User: The target is a bacterial mRNA interferase. Where does this antibody Fv meet it?

Target: MELNRGDIVIVNLYPKKGDEVGKIRPAVIISGNDENSILDTVILLPFSTDLLDDMFPYRLRIEKRDNLKENSDILINQIRTLSKTRIKEKIAKLSNEEYDLVIQALCKNFQ

Starting Fv: VH: QVQLVQSGAEVKKPGASVKVSCKASGYTFPGFFLHWVRQAPGQGLEWMGYILAEYRLVKYNEKFKGKATMTSDTSASTAYMELSSLRSDDTAVYYCARLVDPDEEDDYWGQGTTVTVSS VL: DIVMTQSPSTLSASVGDRVTITCKASQSVLTYLAWYQQKPGKAPKLLISDISTLASGVPSRFSGSGSGTEFTLTISSLQPDDFATYFCQQDLFGTVTFGQGTKLEIK

The two are predicted to dock like this:
Amino acid sequence: MELNRGDIVIVNLYPKKGDEVGKIRPAVIISGNDENSILDTVILLPFSTDLLDDMFPYRLRIEKRDNLKENSDILINQIRTLSKTRIKEKIAKLSNEEYDLVIQALCKNFQ
Amino acid sequence: QVQLVQSGAEVKKPGASVKVSCKASGYTFPGFFLHWVRQAPGQGLEWMGYILAEYRLVKYNEKFKGKATMTSDTSASTAYMELSSLRSDDTAVYYCARLVDPDEEDDYWGQGTTVTVSS
Amino acid sequence: DIVMTQSPSTLSASVGDRVTITCKASQSVLTYLAWYQQKPGKAPKLLISDISTLASGVPSRFSGSGSGTEFTLTISSLQPDDFATYFCQQDLFGTVTFGQGTKLEIK
């Protein structure tokens, strides 16, 4: 499976991040394509359908598209590195503009 | 305790349809893949696909596209599989299952639903 | 599609025997290989995941090994309860394929 930056995927997250409903959720790949082609891992941000308005840069709202059937918040502060084998399916993709905004939000969280 | 309980045996004529149910309990049903697996008499196991109800995702084995339709009712914690245009070679036991993922230790299977298609 | 091929299809053995069942994948499945036991009239039961990790309550006489494309289930000393059909299974990238099964019969 070829995995590119901005791909929205279904992933089984590593157990023990809390007692959330379901370990399986959408996430977006934020690692670059060179890294994605070379390493056994990718870096990603999980989604939540429990929407909270006005939470930038901790959350970024994206609209449903393709097989992402629900509007979602990208959880900018919950960065994860996972094995590519945890990824079950590609379901959608961010636009380049949305990807750039995710990167901006992520960088703001380190200031 | 995780439990998957399936609907009872069905006898159908060729050309009919059947809808098998799988009621989940003991876990948060919408957040896990629920798989369907069939086993024809004297044959091996054949994966039919899965549903992930929370995100309304369904994936079919290509062999069963157009034959099987997988749906769910999240409020009832129940998955469904409908088989259309039944033929005698659709005679099988149909299982629902929560198969093991990486970092999990156990799987969970329904008891199976026998569907018999005969003239 | 990844094809999983088991050998032998049928195996006759006596209580106390060491038995070995082989599963070959048409391409690498990395570590995403499981073994199931099924008795007549029952649903399959997980024995081993991730090539070699025993499921809860599975006796230590069961072991799994292999890598990449070739995998082995071993029962070190066969017990009466072990006469069943065994399936290997791969689930790389969320697509599931089972081997055709190996029936283990009492000699």

Reply: The site considered here spans target strands around N12, I24 and K88, a helical turn at K84–R86, and nearby loops. Numbering is sequential along each chain. All structures, and every gain, loss or neutral result, are computed estimates rather than measurements. Each step modifies the template, meaning the best design so far.

User: What does light-chain F93→L do?

Reply: The starting Fv cannot be placed reliably on the target, so this CDR-L3 residue's partners are unknown. Predicted affinity decreases. The variant's placement is also uncertain, leaving no contacts to explain why.

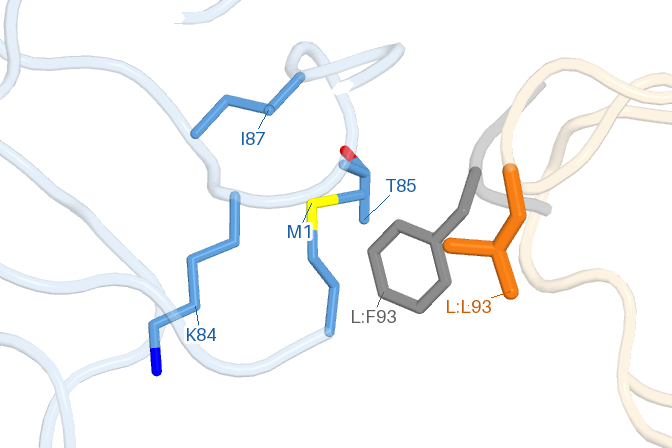
Light-chain F93→L is shown with the old side chain gray, the new one orange, and target M1, K84, T85 and I87 blue. Here and below, any dashes link polar atoms that lie close in one sampled model; the text counts only contacts that most of the models share.

User: And light-chain G94→D?

Reply: This neighbouring glycine's contacts are equally unknown. The variant is predicted to bind more weakly and still lacks a dependable position. A side chain may fit poorly here, but that is conjecture.

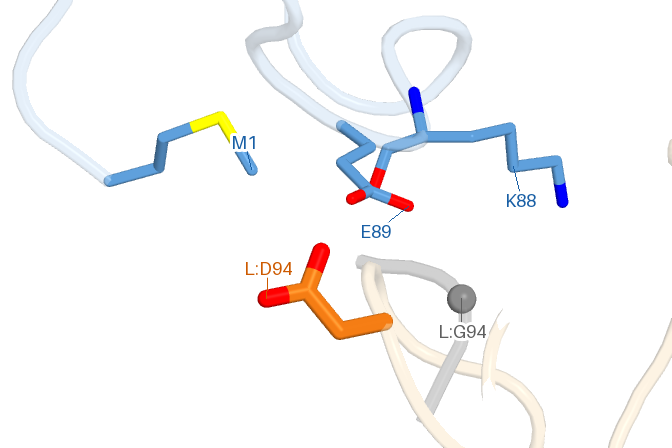
Light-chain G94→D is shown with target M1, K88 and E89.

User: What about heavy-chain P102→E?

Reply: The proline lies in CDR-H3, again without assignable contacts. Predicted affinity increases greatly, and this becomes the template. The glutamate rests against target N12 and forms a salt bridge with target K88. Charge pairing probably helps, and removing proline may also free the loop's backbone.

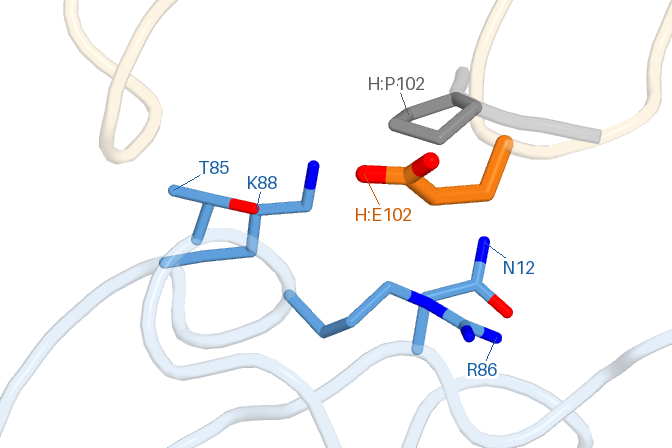
Heavy-chain P102→E appears with target N12, T85, R86 and K88.

User: Heavy-chain E105→Y?

Reply: This CDR-H3 glutamate has no lasting contact with the target. Predicted affinity is essentially unchanged, so the template stays. Tyrosine finds no partner either, which probably explains the tolerance.

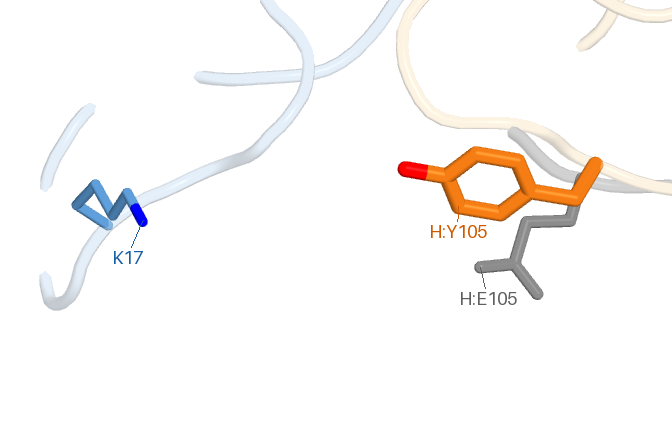
Heavy-chain E105→Y is drawn with target K17.

User: How does heavy-chain F32→Y/Y55→F/E102→H fare?

Reply: In CDR-H1, F32 grazes target G18, E20 and I24. In CDR-H2, Y55 lies against target R25, P26 and T49, while E102 engages target N12 and K88. The modelled interface deteriorates sharply. The new tyrosine makes no stable contact, phenylalanine keeps the packing, and histidine only brushes target N12. The lost salt bridge is a plausible cause, though this step does not isolate it.

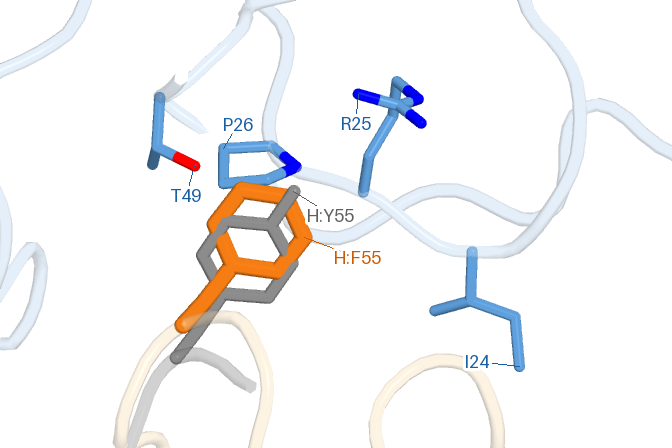
Heavy-chain Y55→F is shown with target I24, R25, P26 and T49.

User: And heavy-chain F32→M/Y50→L/R98→Y?

Reply: F32 has those same light contacts, Y50 in CDR-H2 hydrogen-bonds to target E89, and R98 in CDR-H3 skims target G18. This variant is predicted to bind far more weakly and can no longer be positioned reliably. Leucine cannot supply tyrosine's hydrogen bond, but altered loop support could also be responsible.

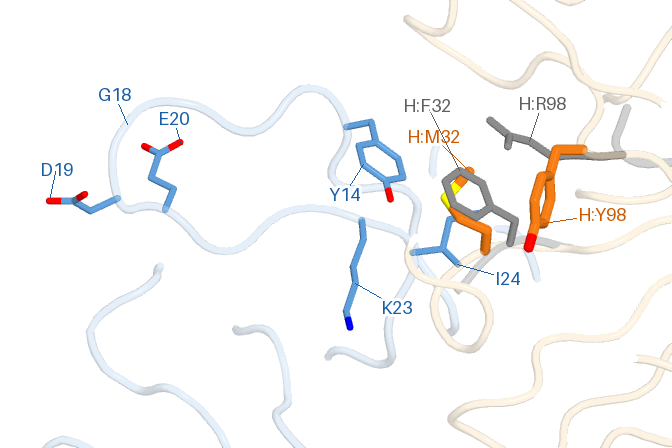
Heavy-chain F32→M/R98→Y appears with target Y14, G18, E20 and I24.

User: What happens with heavy-chain E102→R?

Reply: The glutamate touches target N12 and pairs with target K88. Predicted affinity decreases. Arginine loses those interactions and just reaches target T85. Together with the proline and histidine variants, this suggests that the positively charged patch prefers an acidic partner.

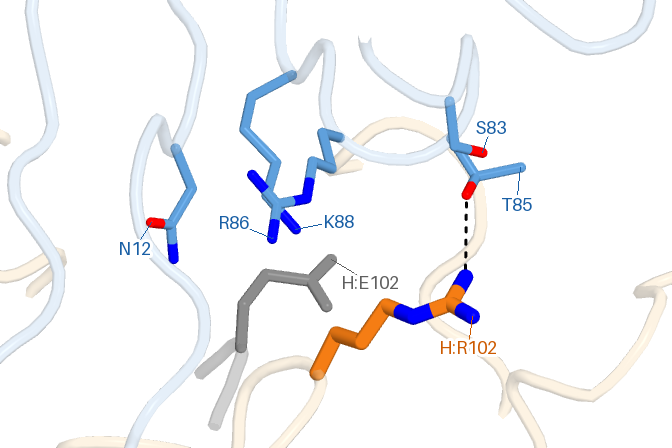
Heavy-chain E102→R is drawn with target N12, T85, R86 and K88.

User: Heavy-chain T28→V/D101→N with light-chain Y32→T?

Reply: Heavy-chain T28 in CDR-H1 contacts target V21, and D101 in CDR-H3 hydrogen-bonds to target N12 and salt-bridges target K88. Light-chain Y32 in CDR-L1 packs against and hydrogen-bonds to target T85. The modelled interface improves, and all three changes enter the template.

Valine has no persistent contact, asparagine grazes target N12 and I24, and threonine keeps only the packing with target T85, which light-chain L92 and F93 lose. Meanwhile, heavy-chain Y55 gains a hydrogen bond to the target I24 backbone, heavy-chain L57 meets target N67, and heavy-chain E102 trades packing for a hydrogen bond with target N12. The Fv may be settling differently, but no single change can take the credit.

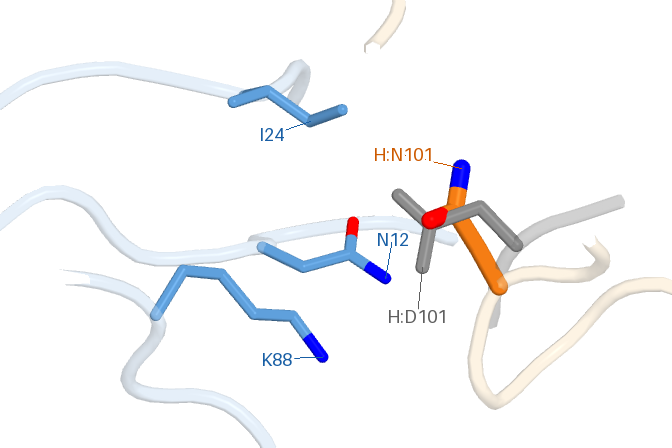
Heavy-chain D101→N is shown with target N12, I24 and K88.

User: What about heavy-chain N101→D/E104→I?

Reply: Within CDR-H3, N101 brushes target N12 and I24, and E104 has no regular partner. The design is predicted to bind more tightly and becomes the template. Aspartate recovers its bonds to target N12 and K88, while isoleucine lies against target Y14. Heavy-chain E102 now bonds to target N12 through its backbone instead and also hydrogen-bonds to target T85, while heavy-chain Y55 loses its new bond. Restored charge pairing and hydrophobic contact with the aromatic ring may both contribute.

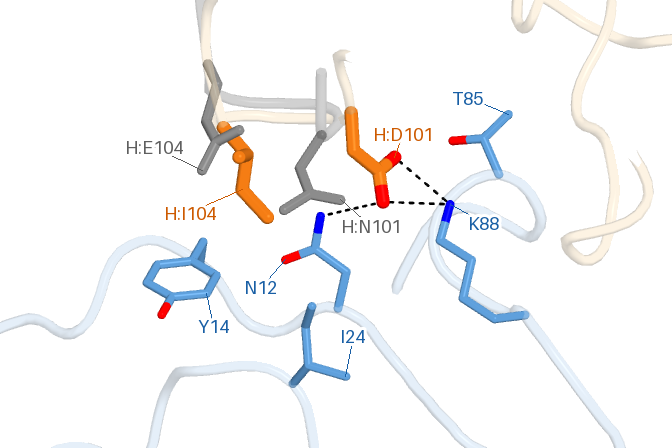
Heavy-chain N101→D/E104→I appears with target N12, Y14, I24, T85 and K88.

User: And heavy-chain F33→R/R56→Y/D103→E?

Reply: F33 in CDR-H1 sits against target I24 and K88. R56 in CDR-H2 packs and hydrogen-bonds with target K69 and salt-bridges target E70. D103 in CDR-H3 contacts target Y14 and P15 and pairs with target R86. Predicted affinity decreases steeply. The new arginine puts positive charge beside target K88, while tyrosine and glutamate retain only packing. Repulsion and lost polar bonds probably outweigh a new hydrogen bond from heavy-chain K59 to the target K88 backbone.

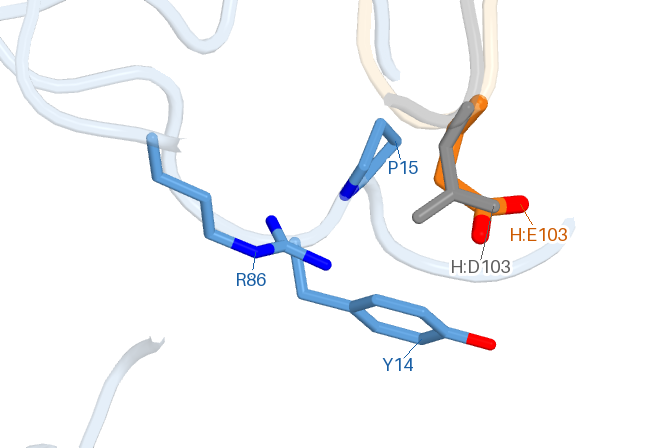
Heavy-chain D103→E is drawn with target Y14, P15 and R86.

User: What does heavy-chain D103→G do?

Reply: The aspartate touches target Y14 and P15 and salt-bridges target R86. The modelled interface is about as good as before, and the template stays. Glycine only skims that target loop, the bridge disappears, and heavy-chain E102 stops packing against target R86. Those contacts seem dispensable, or glycine's flexibility may compensate.

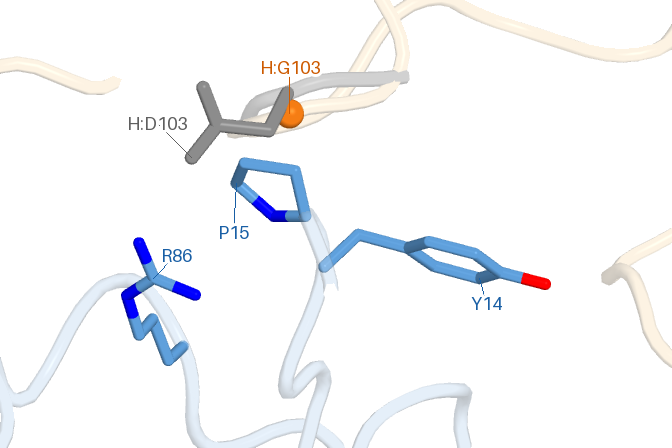
Heavy-chain D103→G is shown with target Y14, P15 and R86.

User: Heavy-chain D103→K with light-chain F93→I?

Reply: The aspartate has the contacts just described, and light-chain F93 nestles among target M1, L3, K84 and I87. The pair is predicted to bind more weakly. Lysine keeps the packing without the salt bridge, and isoleucine loses target K84. Since glycine also lacks that bridge at no evident cost, added positive charge or the missing aromatic ring is a likelier cause.

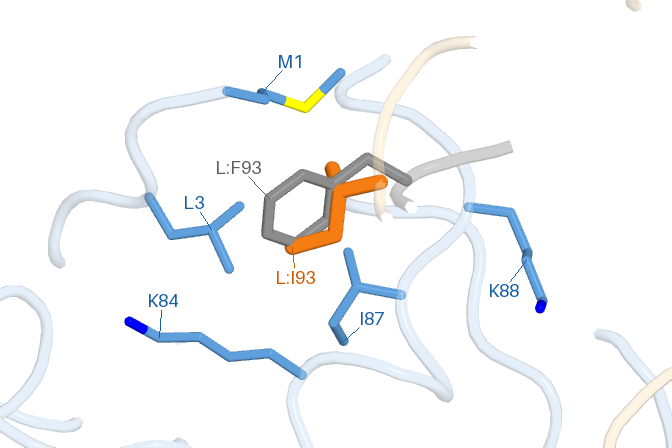
Light-chain F93→I appears with target M1, L3, K84, I87 and K88.

User: How about heavy-chain R56→N/K59→R/D101→M?

Reply: R56 engages target K69 and E70, K59 in CDR-H2 lightly touches target K88 and E89, and D101 bonds to target N12 and K88. Predicted affinity holds roughly level, so the template is kept. Asparagine just brushes target K69, but arginine hydrogen-bonds to the target K88 backbone and contacts target E89, while methionine packs against target I24 and K88. These gains may offset the lost salt bridges.

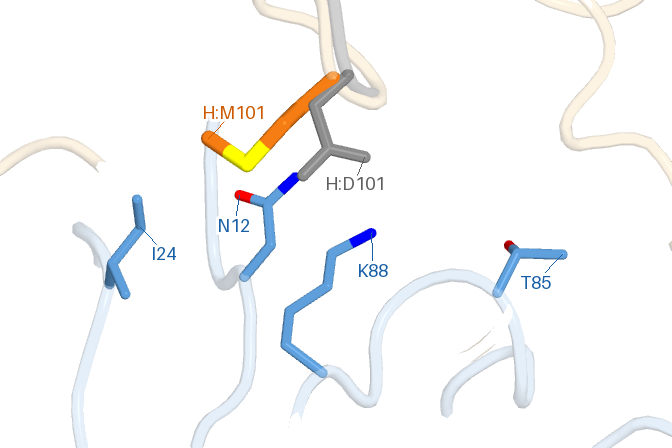
Heavy-chain D101→M is drawn with target N12, I24, T85 and K88.

User: And heavy-chain D107→S?

Reply: This CDR-H3 aspartate makes no sustained target contact. There is no appreciable shift in predicted affinity, and the template stays. Serine likewise has no partner, so the position probably lies outside the interface.

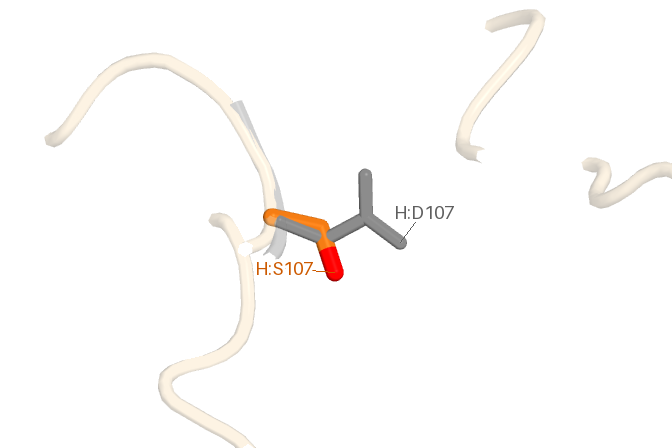
Heavy-chain D107→S is shown, with no target residue near enough to draw.

User: Heavy-chain F33→Y/D101→A with light-chain L30→F?

Reply: Heavy-chain F33 contacts target I24 and K88, heavy-chain D101 bonds to target N12 and K88, and light-chain L30 in CDR-L1 touches target T85. The modelled interface deteriorates greatly. The new aromatic residues preserve the packing, but alanine only grazes target N12, and light-chain F93 loses target L3 and I87. Heavy-chain E54 gains a salt bridge to target K23, heavy-chain Y55 bonds to the target I24 backbone, and light-chain L92 meets target T85. The losses apparently dominate, though no one change can be blamed.

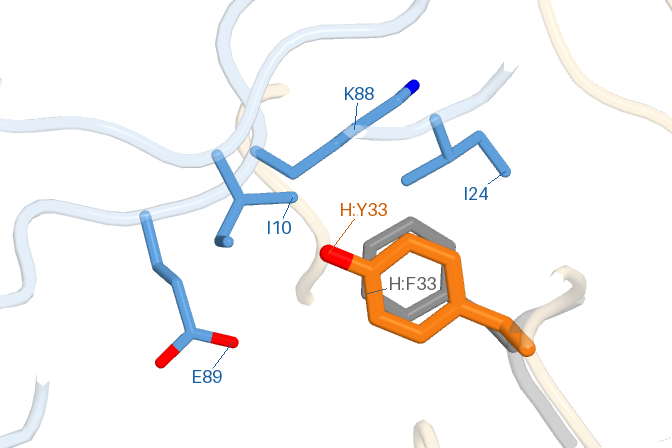
Heavy-chain F33→Y appears with target I10, I24, K88 and E89.

User: Which design is best overall?

Reply: The template from step nine, carrying heavy-chain T28→V/P102→E/E104→I and light-chain Y32→T. It is predicted to bind far more tightly than the start, with a confidently modelled interface.

Its sequence: VH: QVQLVQSGAEVKKPGASVKVSCKASGYVFPGFFLHWVRQAPGQGLEWMGYILAEYRLVKYNEKFKGKATMTSDTSASTAYMELSSLRSDDTAVYYCARLVDEDIEDDYWGQGTTVTVSS VL: DIVMTQSPSTLSASVGDRVTITCKASQSVLTTLAWYQQKPGKAPKLLISDISTLASGVPSRFSGSGSGTEFTLTISSLQPDDFATYFCQQDLFGTVTFGQGTKLEIK

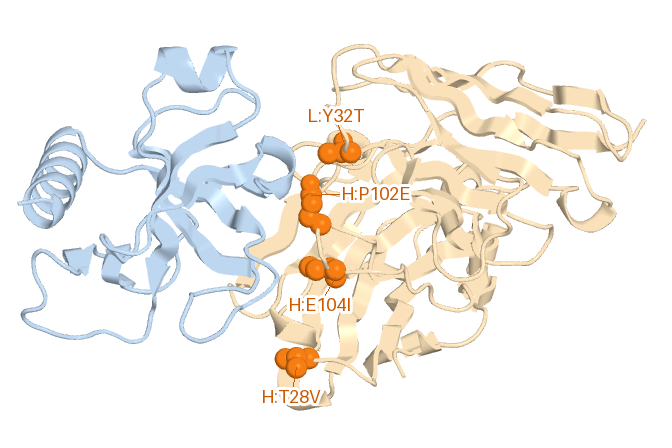
The whole complex shows the target pale blue, the binder pale orange, and side chains differing from the start as orange spheres.

User: What does this target want from a binder?

Reply: The predictions favor an acidic CDR-H3 facing target N12, R86 and K88. Heavy-chain E102 has the clearest support, while heavy-chain D101 and hydrophobic I104, beside target Y14, are supported as a pair. They also favor aromatic light-chain F93 against target M1, L3, K84 and I87, and light-chain G94, whose backbone bonds to that of target K88.

In the best model, heavy-chain F33, L52, Y55 and L57 supply aromatic or hydrophobic packing, while heavy-chain Y50 and R56 make polar bonds to target E89 and E70, though none is tested alone. Heavy-chain 105 and 107 tolerate the changes tried, and heavy-chain 103 accepts glycine. The predictions argue against proline or arginine at heavy-chain 102, leucine at light-chain 93 and aspartate at light-chain 94, and, less certainly, against positive charge at heavy-chain 33 or 103, next to target K88 and R86.